The target is a DUF559 domain-containing protein, possibly a single domain of it: MPVYIPSRYLGSLNIESKAKVPTKTQSDIKKAHAKLQARIQRNLIGLPPYEQEYLFHPSRKWRMDYAWPDSKLALEVHGGHHTKGRHTRGLGFANDREKMNEAQLLGWIVIEVTTDNIPQMRGWIEHALDIRNGDQ

The starting binder is a nanobody (VHH) of 117 residues: QVQLVESGGGLVQPGGSLRLSCAASRSISTFRSVGWYRQAPGKERESVASHRYGDGIKYADSVKGRFTISRDNAKNTVYLQMNSLKPEDTAVYYCTTKRYRAEEPSWGQGTQVTVSS

Co-folded model of the target and the binder:
């Protein structure tokens, strides 16, 4: 792990253009997240009504980002995987695996997307809906 | 396959009302569309009313203002409220659903509506 350098030392390296206050970095993350959610929702136009932040589990407070509960179909959006240690580290990673296993055991189809496969998202969701609606 | 069972048909006098029901064997909330068709003796089957997510509700010109399609997703049921009935509304009425990828809709067996004095 590189040595942490207090910000007053970094100033001597002409890093004022690099010195972002933590609120700016958090603001950038919030802005990117909002843009991703907007892109997702545009790709859901014309599909049946969905619920957001849906509590699917009888005893745990796990939420699906988007859900069609009558079909037990959920959509999970994974943005910012470069900056989220939770999904790649210890307890956060294990909890996400538990969530997905329990969803499957409760009969849910969970479609998971990142920014790279949003173009395929609509087709996967339509296919899953048809499976629930009696696909041949 | 989804099974659709229509009910609520019968004999009614002109000007009367009927409400048709279509019970589905599974959730209808996530189908691409639901609708009603009818076929009168000697005529081709025609669309009466439909609801498609994204496109809204559409009615045949001959029934606009008189018929209303609705659904109760909690009961897996589609309705057709028929008001101001006319003899020309006499037909077998069929409930239909359509999935996103399937080429063919699913159909009920129909319910007879007869409008006669």

The site combines helical residues of the target (Asp70, Ser71 and a stretch from Arg122 to Asn133) with two loop segments, Gly46 to Pro49 and Gly134 to Gln136. The nanobody's CDR1 starts out against Asp70, Ser71 and the helix end around Asn133, CDR2 against Leu47 to Pro49, and CDR3 along the helix around Asp130. Residues are numbered sequentially along each chain, without an antibody numbering scheme. All structures and outcomes here are computed, and none has been tested in the lab.

The first step, Ser29Asn + Ala102Ser, scores far below the starting design. In CDR1, Ser29 hydrogen-bonds to the target's Asp70, while Ala102 in CDR3 only grazes Asp130. The variant has no reliable modelled pose, so its contacts cannot be read. Asparagine can also donate a hydrogen bond, but its longer side chain may fit poorly here; the pair alone cannot show which substitution is responsible.

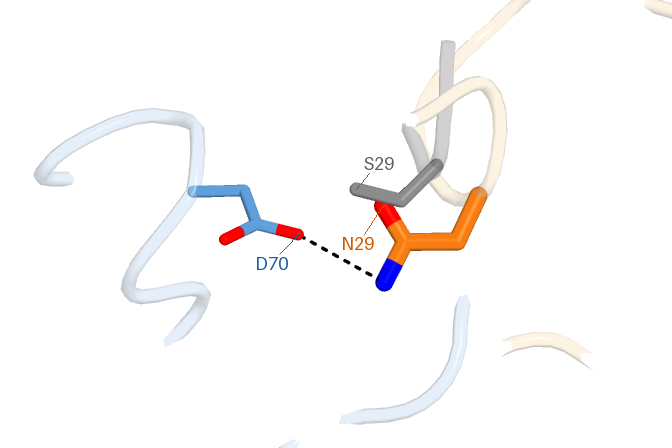
Ser29Asn beside the target's Asp70, with the old side chain in gray, the new one in orange and target residues in blue. Throughout, dashed lines are the polar contacts of just the one model drawn; the text goes by what most predictions agree on, which may be fewer bonds.

With Tyr53Met + Arg99Lys, predicted binding is weaker, and the complex again cannot be placed with confidence. Tyr53 in CDR2 lies against the target's Leu47, Pro48 and Pro49. Arg99 in CDR3 rests on Asp130, Asn133 and Asp135 and hydrogen-bonds to the backbone of Gly134. Lysine keeps the positive charge, whereas methionine gives up the flat ring that suits proline surfaces, though either change could be at fault.

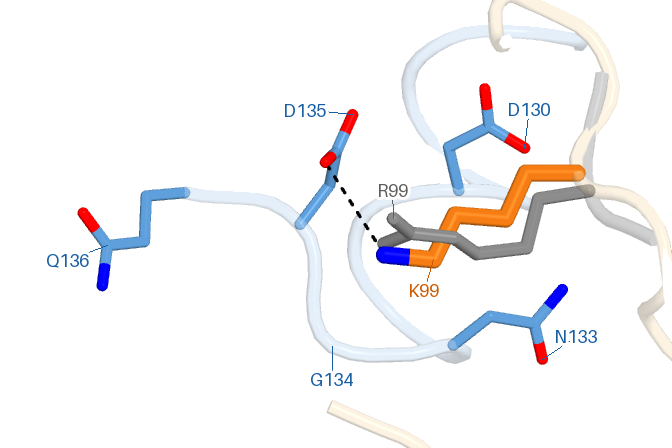
Arg99Lys, shown with the target's Asp130 and Asn133 to Gln136.

Arg26Glu on its own scores far below the start and leaves the pose uncertain. This CDR1 arginine hydrogen-bonds to the backbone of the target's Arg132 and leans on Asn133. The end of a helix exposes backbone carbonyls that welcome a positive hydrogen-bond donor. Glutamate offers neither the charge nor the donor, a plausible reason for so large a drop.

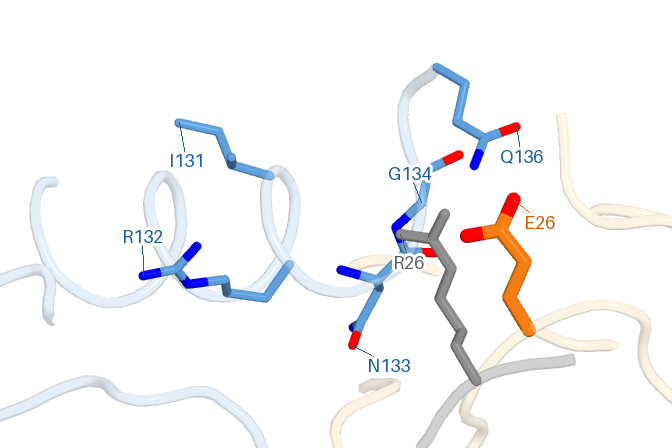
Arg26Glu near the target's Ile131 to Gly134 and Gln136.

Next comes Thr30Phe + Tyr100Asn, for which predicted binding is much weaker, with no dependable pose. Thr30 in CDR1 hydrogen-bonds to the target's Ser71 and Asn133 and touches Leu129. Tyr100 in CDR3 spans Leu47, Pro48, Glu126 and Leu129, while its backbone hydrogen-bonds to Asp130. The pair puts a bulky ring in place of a small polar residue and removes a ring from a largely hydrophobic patch. Either could be costly.

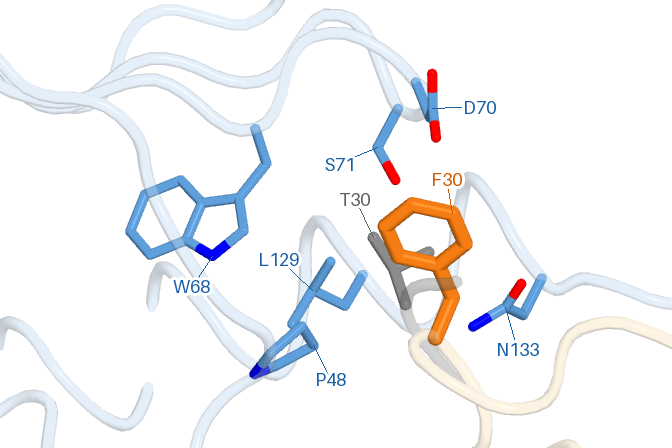
Thr30Phe among the target's Pro48, Trp68, Asp70, Ser71, Leu129 and Asn133.

Taken alone, Arg99Lys scores about level with the start, which remains the best design so far. Lysine still rests on the target's Asp130 and Asn133, hydrogen-bonds to the backbone of Asn133 instead of Gly134, and forms a salt bridge with Asp135. Since this exchange is tolerated, Tyr53Met becomes the likelier cause of the loss in the second step.

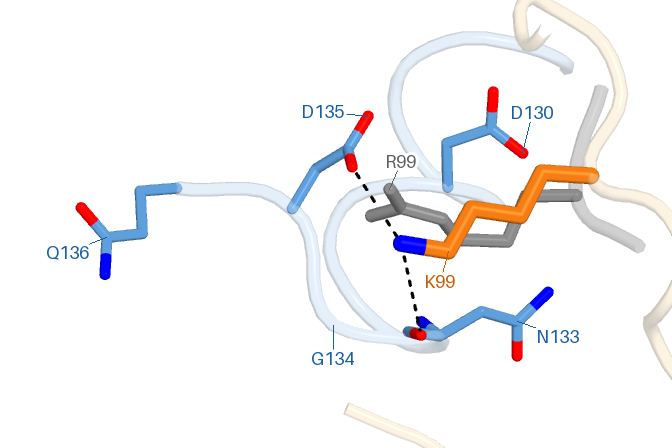
Arg99Lys on its own, with the target's Asp130 and Asn133 to Gln136.

Thr30Trp makes predicted binding much weaker, and no trustworthy pose emerges. Tryptophan removes the hydroxyl that threonine offers to the target's Ser71 and Asn133, and it needs far more room. Together with the earlier phenylalanine variant, this suggests that position 30 is too confined for a large aromatic side chain.

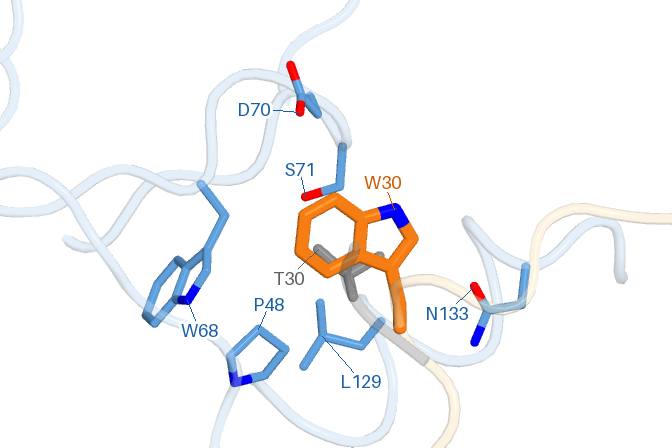
Thr30Trp, drawn with the target's Pro48, Trp68, Asp70, Ser71, Leu129 and Asn133.

Tyr100Trp scores above the start and becomes the best design so far. Tryptophan keeps tyrosine's contacts with the target's Leu47, Pro48, Glu126 and Leu129, preserves the backbone hydrogen bond to Asp130, and also reaches Gly46. Its larger ring system probably covers the patch between loop and helix more fully. Elsewhere on the binder, Arg101 gains contact with Glu126, while Arg26 loses its hydrogen bond to Arg132 and Tyr53 lets go of Leu47.

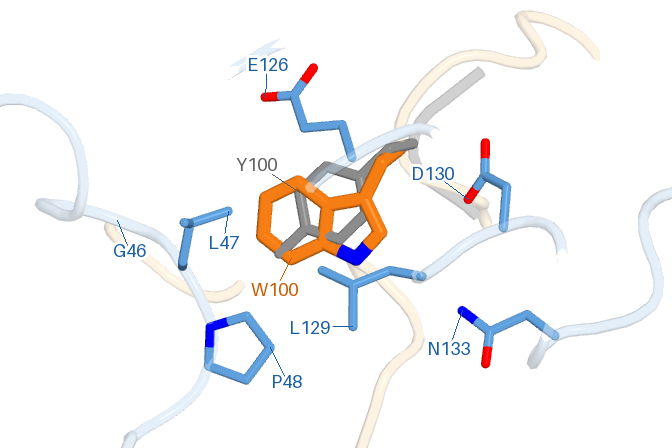
Tyr100Trp against the target's Gly46 to Pro48, Glu126, Leu129, Asp130 and Asn133.

Adding Ala102Ser to the Trp100 design makes predicted binding much stronger, and it too is carried forward. The contacts do not readily explain this: alanine only brushes the target's Asp130, and serine makes no lasting contact at all. An effect on the shape of CDR3 is one possibility. The binder does resettle, with Thr30 nestling against Arg132 and Asn133 and Tyr53 regaining Leu47, while the side-chain hydrogen bonds from Ser29 to Asp70 and from Thr30 to Asn133 disappear. The result also points to Ser29Asn as the trouble in the first step, although that design still had Tyr100.

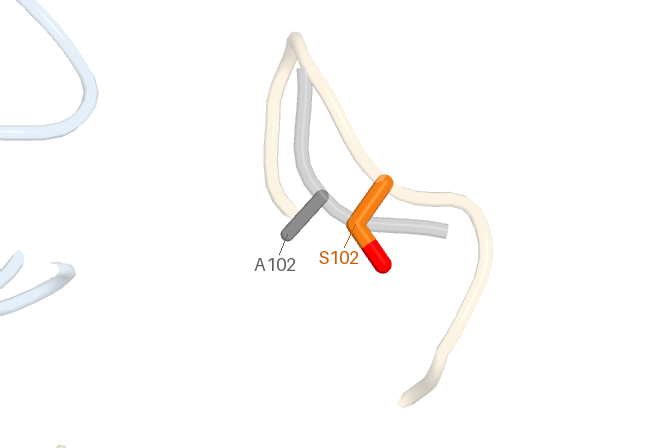
Ala102Ser, with no target residue near enough to be drawn.

Phe31Trp scores below the best design so far, now the one with Trp100 and Ser102. Both rings sit on the target's Asn133, so the larger one finds no new partner, and the rest of CDR1 shifts. Ser29 recovers its hydrogen bond to Asp70 and Thr30 reaches Pro48 and Ser71, but Thr30 no longer lies against Arg132 and Asn133, and Arg26 also loses Asn133. The looser hold on the helix end may outweigh the gains.

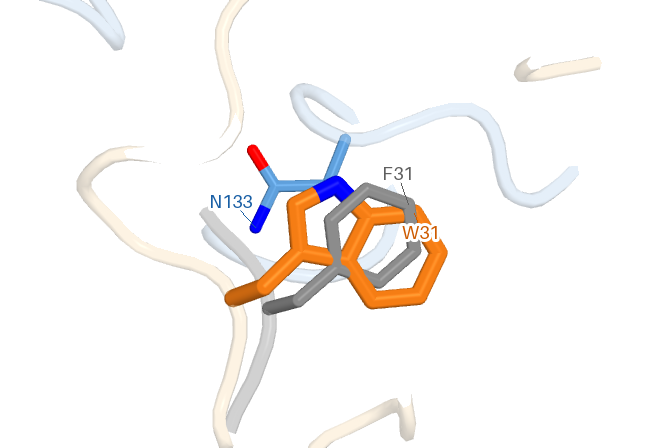
Phe31Trp next to the target's Asn133.

For Ser27Asp + Phe31Glu, predicted binding is much weaker and the pose is unresolved. The binder's Ser27 sits at the fringe of the target's Asp70, so an aspartate there would bring like charges together. Glutamate at 31 removes the ring from Asn133 and adds another negative charge facing an already acidic site. Both are reasonable explanations, and this step cannot separate them.

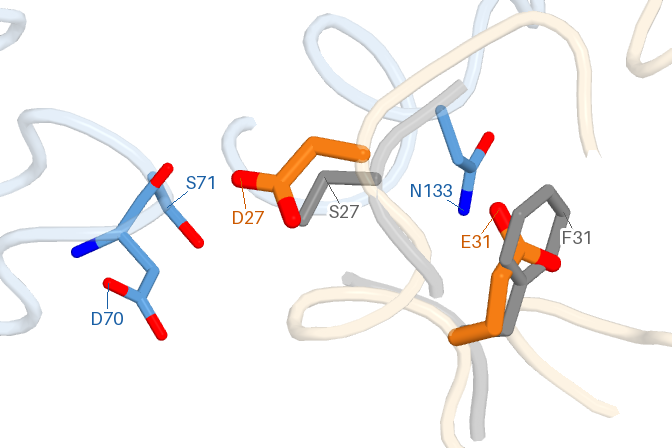
Ser27Asp + Phe31Glu laid onto the earlier design's pose, with the target's Asp70, Ser71 and Asn133.

Tyr53Phe, which removes only a hydroxyl, scores below the best design so far. The ring stays on the target's Pro48 and Pro49 but loses Leu47, and the binder's Thr30 no longer presses against Asn133. No hydrogen bond is seen for the tyrosine, so its hydroxyl may help through extra reach or by positioning the ring. With the methionine result, this suggests a preference for tyrosine itself.

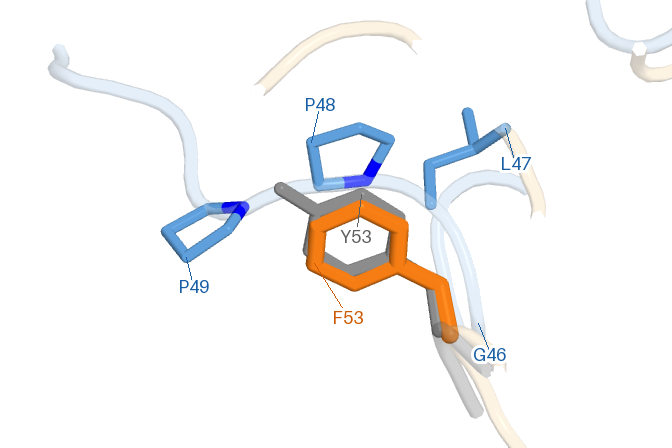
Tyr53Phe alongside the target's Gly46 to Pro49.

Predicted binding is also weaker with Ser29Gly. By now the binder's Ser29 only skims the target's Pro48, Asp70 and Ser71, and glycine keeps just a light touch on Pro48. Thr30 again loses its side-chain contact with Asn133. Glycine may make CDR1 too flexible, while the earlier asparagine may have crowded it, leaving serine as a good intermediate size.

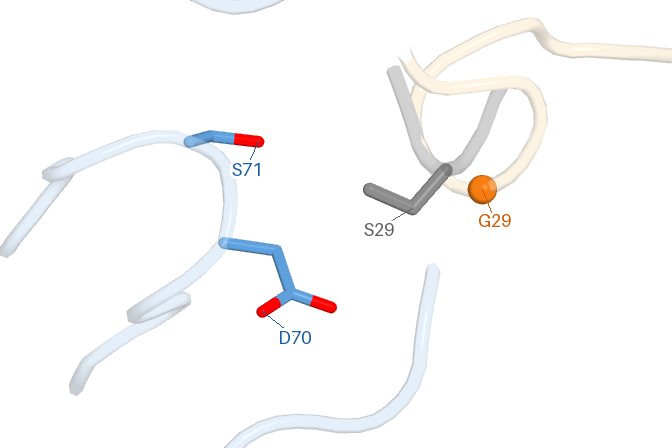
Ser29Gly near the target's Asp70 and Ser71.

Phe31Leu likewise scores below the best design so far. Leucine still meets the target's Asn133, but the neighboring Thr30 stops lying against Arg132 and Asn133, instead touching Leu129 and hydrogen-bonding to Asn133. Both a larger and a smaller side chain at 31 thus disturb Thr30, which suggests that phenylalanine helps seat the loop.

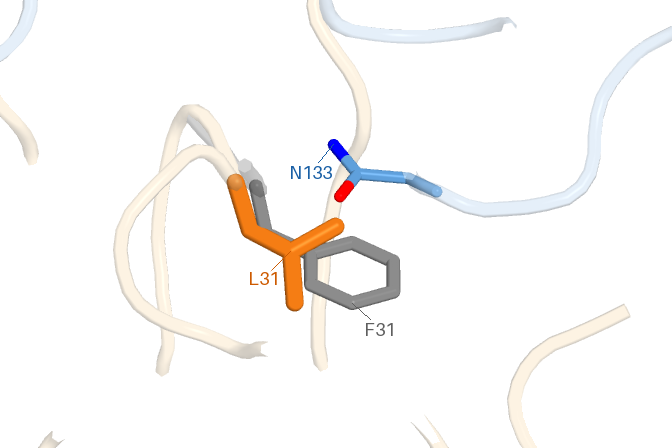
Phe31Leu next to the target's Asn133.

Ser27Met + Arg99Gly gives stronger predicted binding and becomes the best design so far. Methionine lies against the target's Asp70, which serine hardly reached, and brings no negative charge. At 99, arginine's contact with Asn133 and the salt bridge it has by now formed with Asp135 give way to a hydrogen bond from the glycine backbone to Asp135. Glycine may let CDR3 sit closer to the target's loop. Neither substitution is tested alone, so the credit belongs to the pair, but the salt bridge is evidently dispensable in this setting.

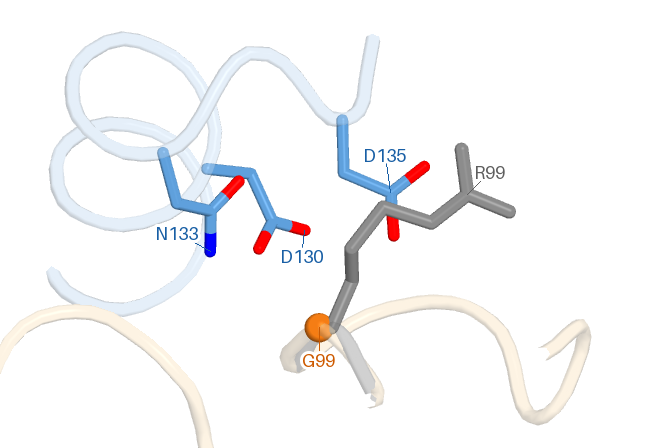
Arg99Gly with the target's Asp130, Asn133 and Asp135.

The reversal Trp100Tyr scores below the best design so far. Tyrosine keeps the target's Leu47, Glu126 and Leu129 and the backbone hydrogen bond to Asp130, but gives up Gly46, Pro48 and the packing against Asp130. A new hydrogen bond from the backbone of the binder's Ser102 to Asp135 does not make up the difference. Tryptophan is therefore preferred in two different backgrounds, which supports the idea that coverage of this patch matters.

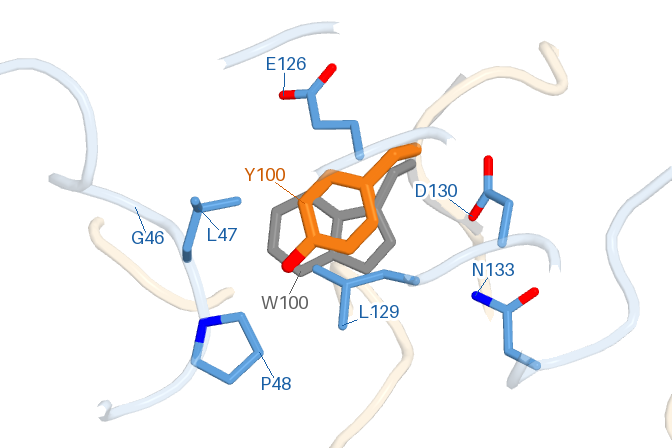
Trp100Tyr against the target's Gly46 to Pro48, Glu126, Leu129, Asp130 and Asn133.

The best design overall carries Ser27Met + Arg99Gly + Tyr100Trp + Ala102Ser, scores far above the start and has a confidently predicted interface: QVQLVESGGGLVQPGGSLRLSCAASRMISTFRSVGWYRQAPGKERESVASHRYGDGIKYADSVKGRFTISRDNAKNTVYLQMNSLKPEDTAVYYCTTKGWRSEEPSWGQGTQVTVSS

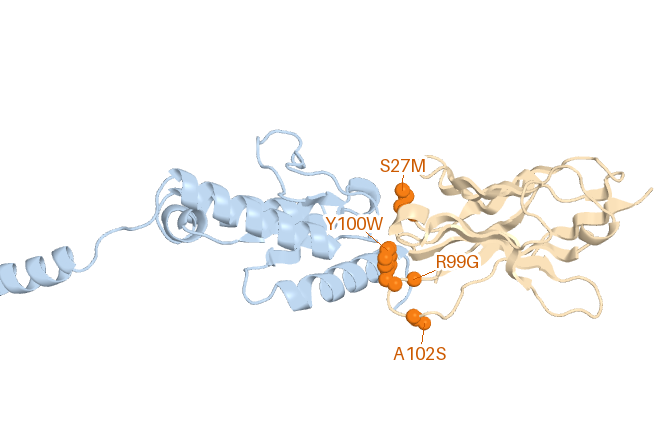
The whole final complex, with the target in pale blue, the binder in pale orange and the side chains that differ from the start as orange spheres.

For this target, the predictions favor a large aromatic at binder position 100, with tryptophan bridging the target's Gly46 to Pro48 and the helix at Glu126, Leu129 and Asp130. Beside it, the binder's Arg101, never varied, forms a salt bridge with Asp130 and hydrogen bonds to His127 and the backbone of Asp135 and Gln136. Serine is favored at 102, apparently indirectly, and glycine at 99 together with methionine at 27. The helix end at the target's Arg132 and Asn133 is best met by a positive donor at 26, a compact threonine at 30 and phenylalanine at 31, with serine kept at 29. The target's Pro48 and Pro49 are best covered by tyrosine at 53.

The predictions argue against acidic substitutions in CDR1, most clearly at 26, against bulky rings at 30, and against resizing the side chains at 29, 31 or 53. The binder's Arg32 lies close to the like-charged Arg122 of the target, a possible strain that remains untested.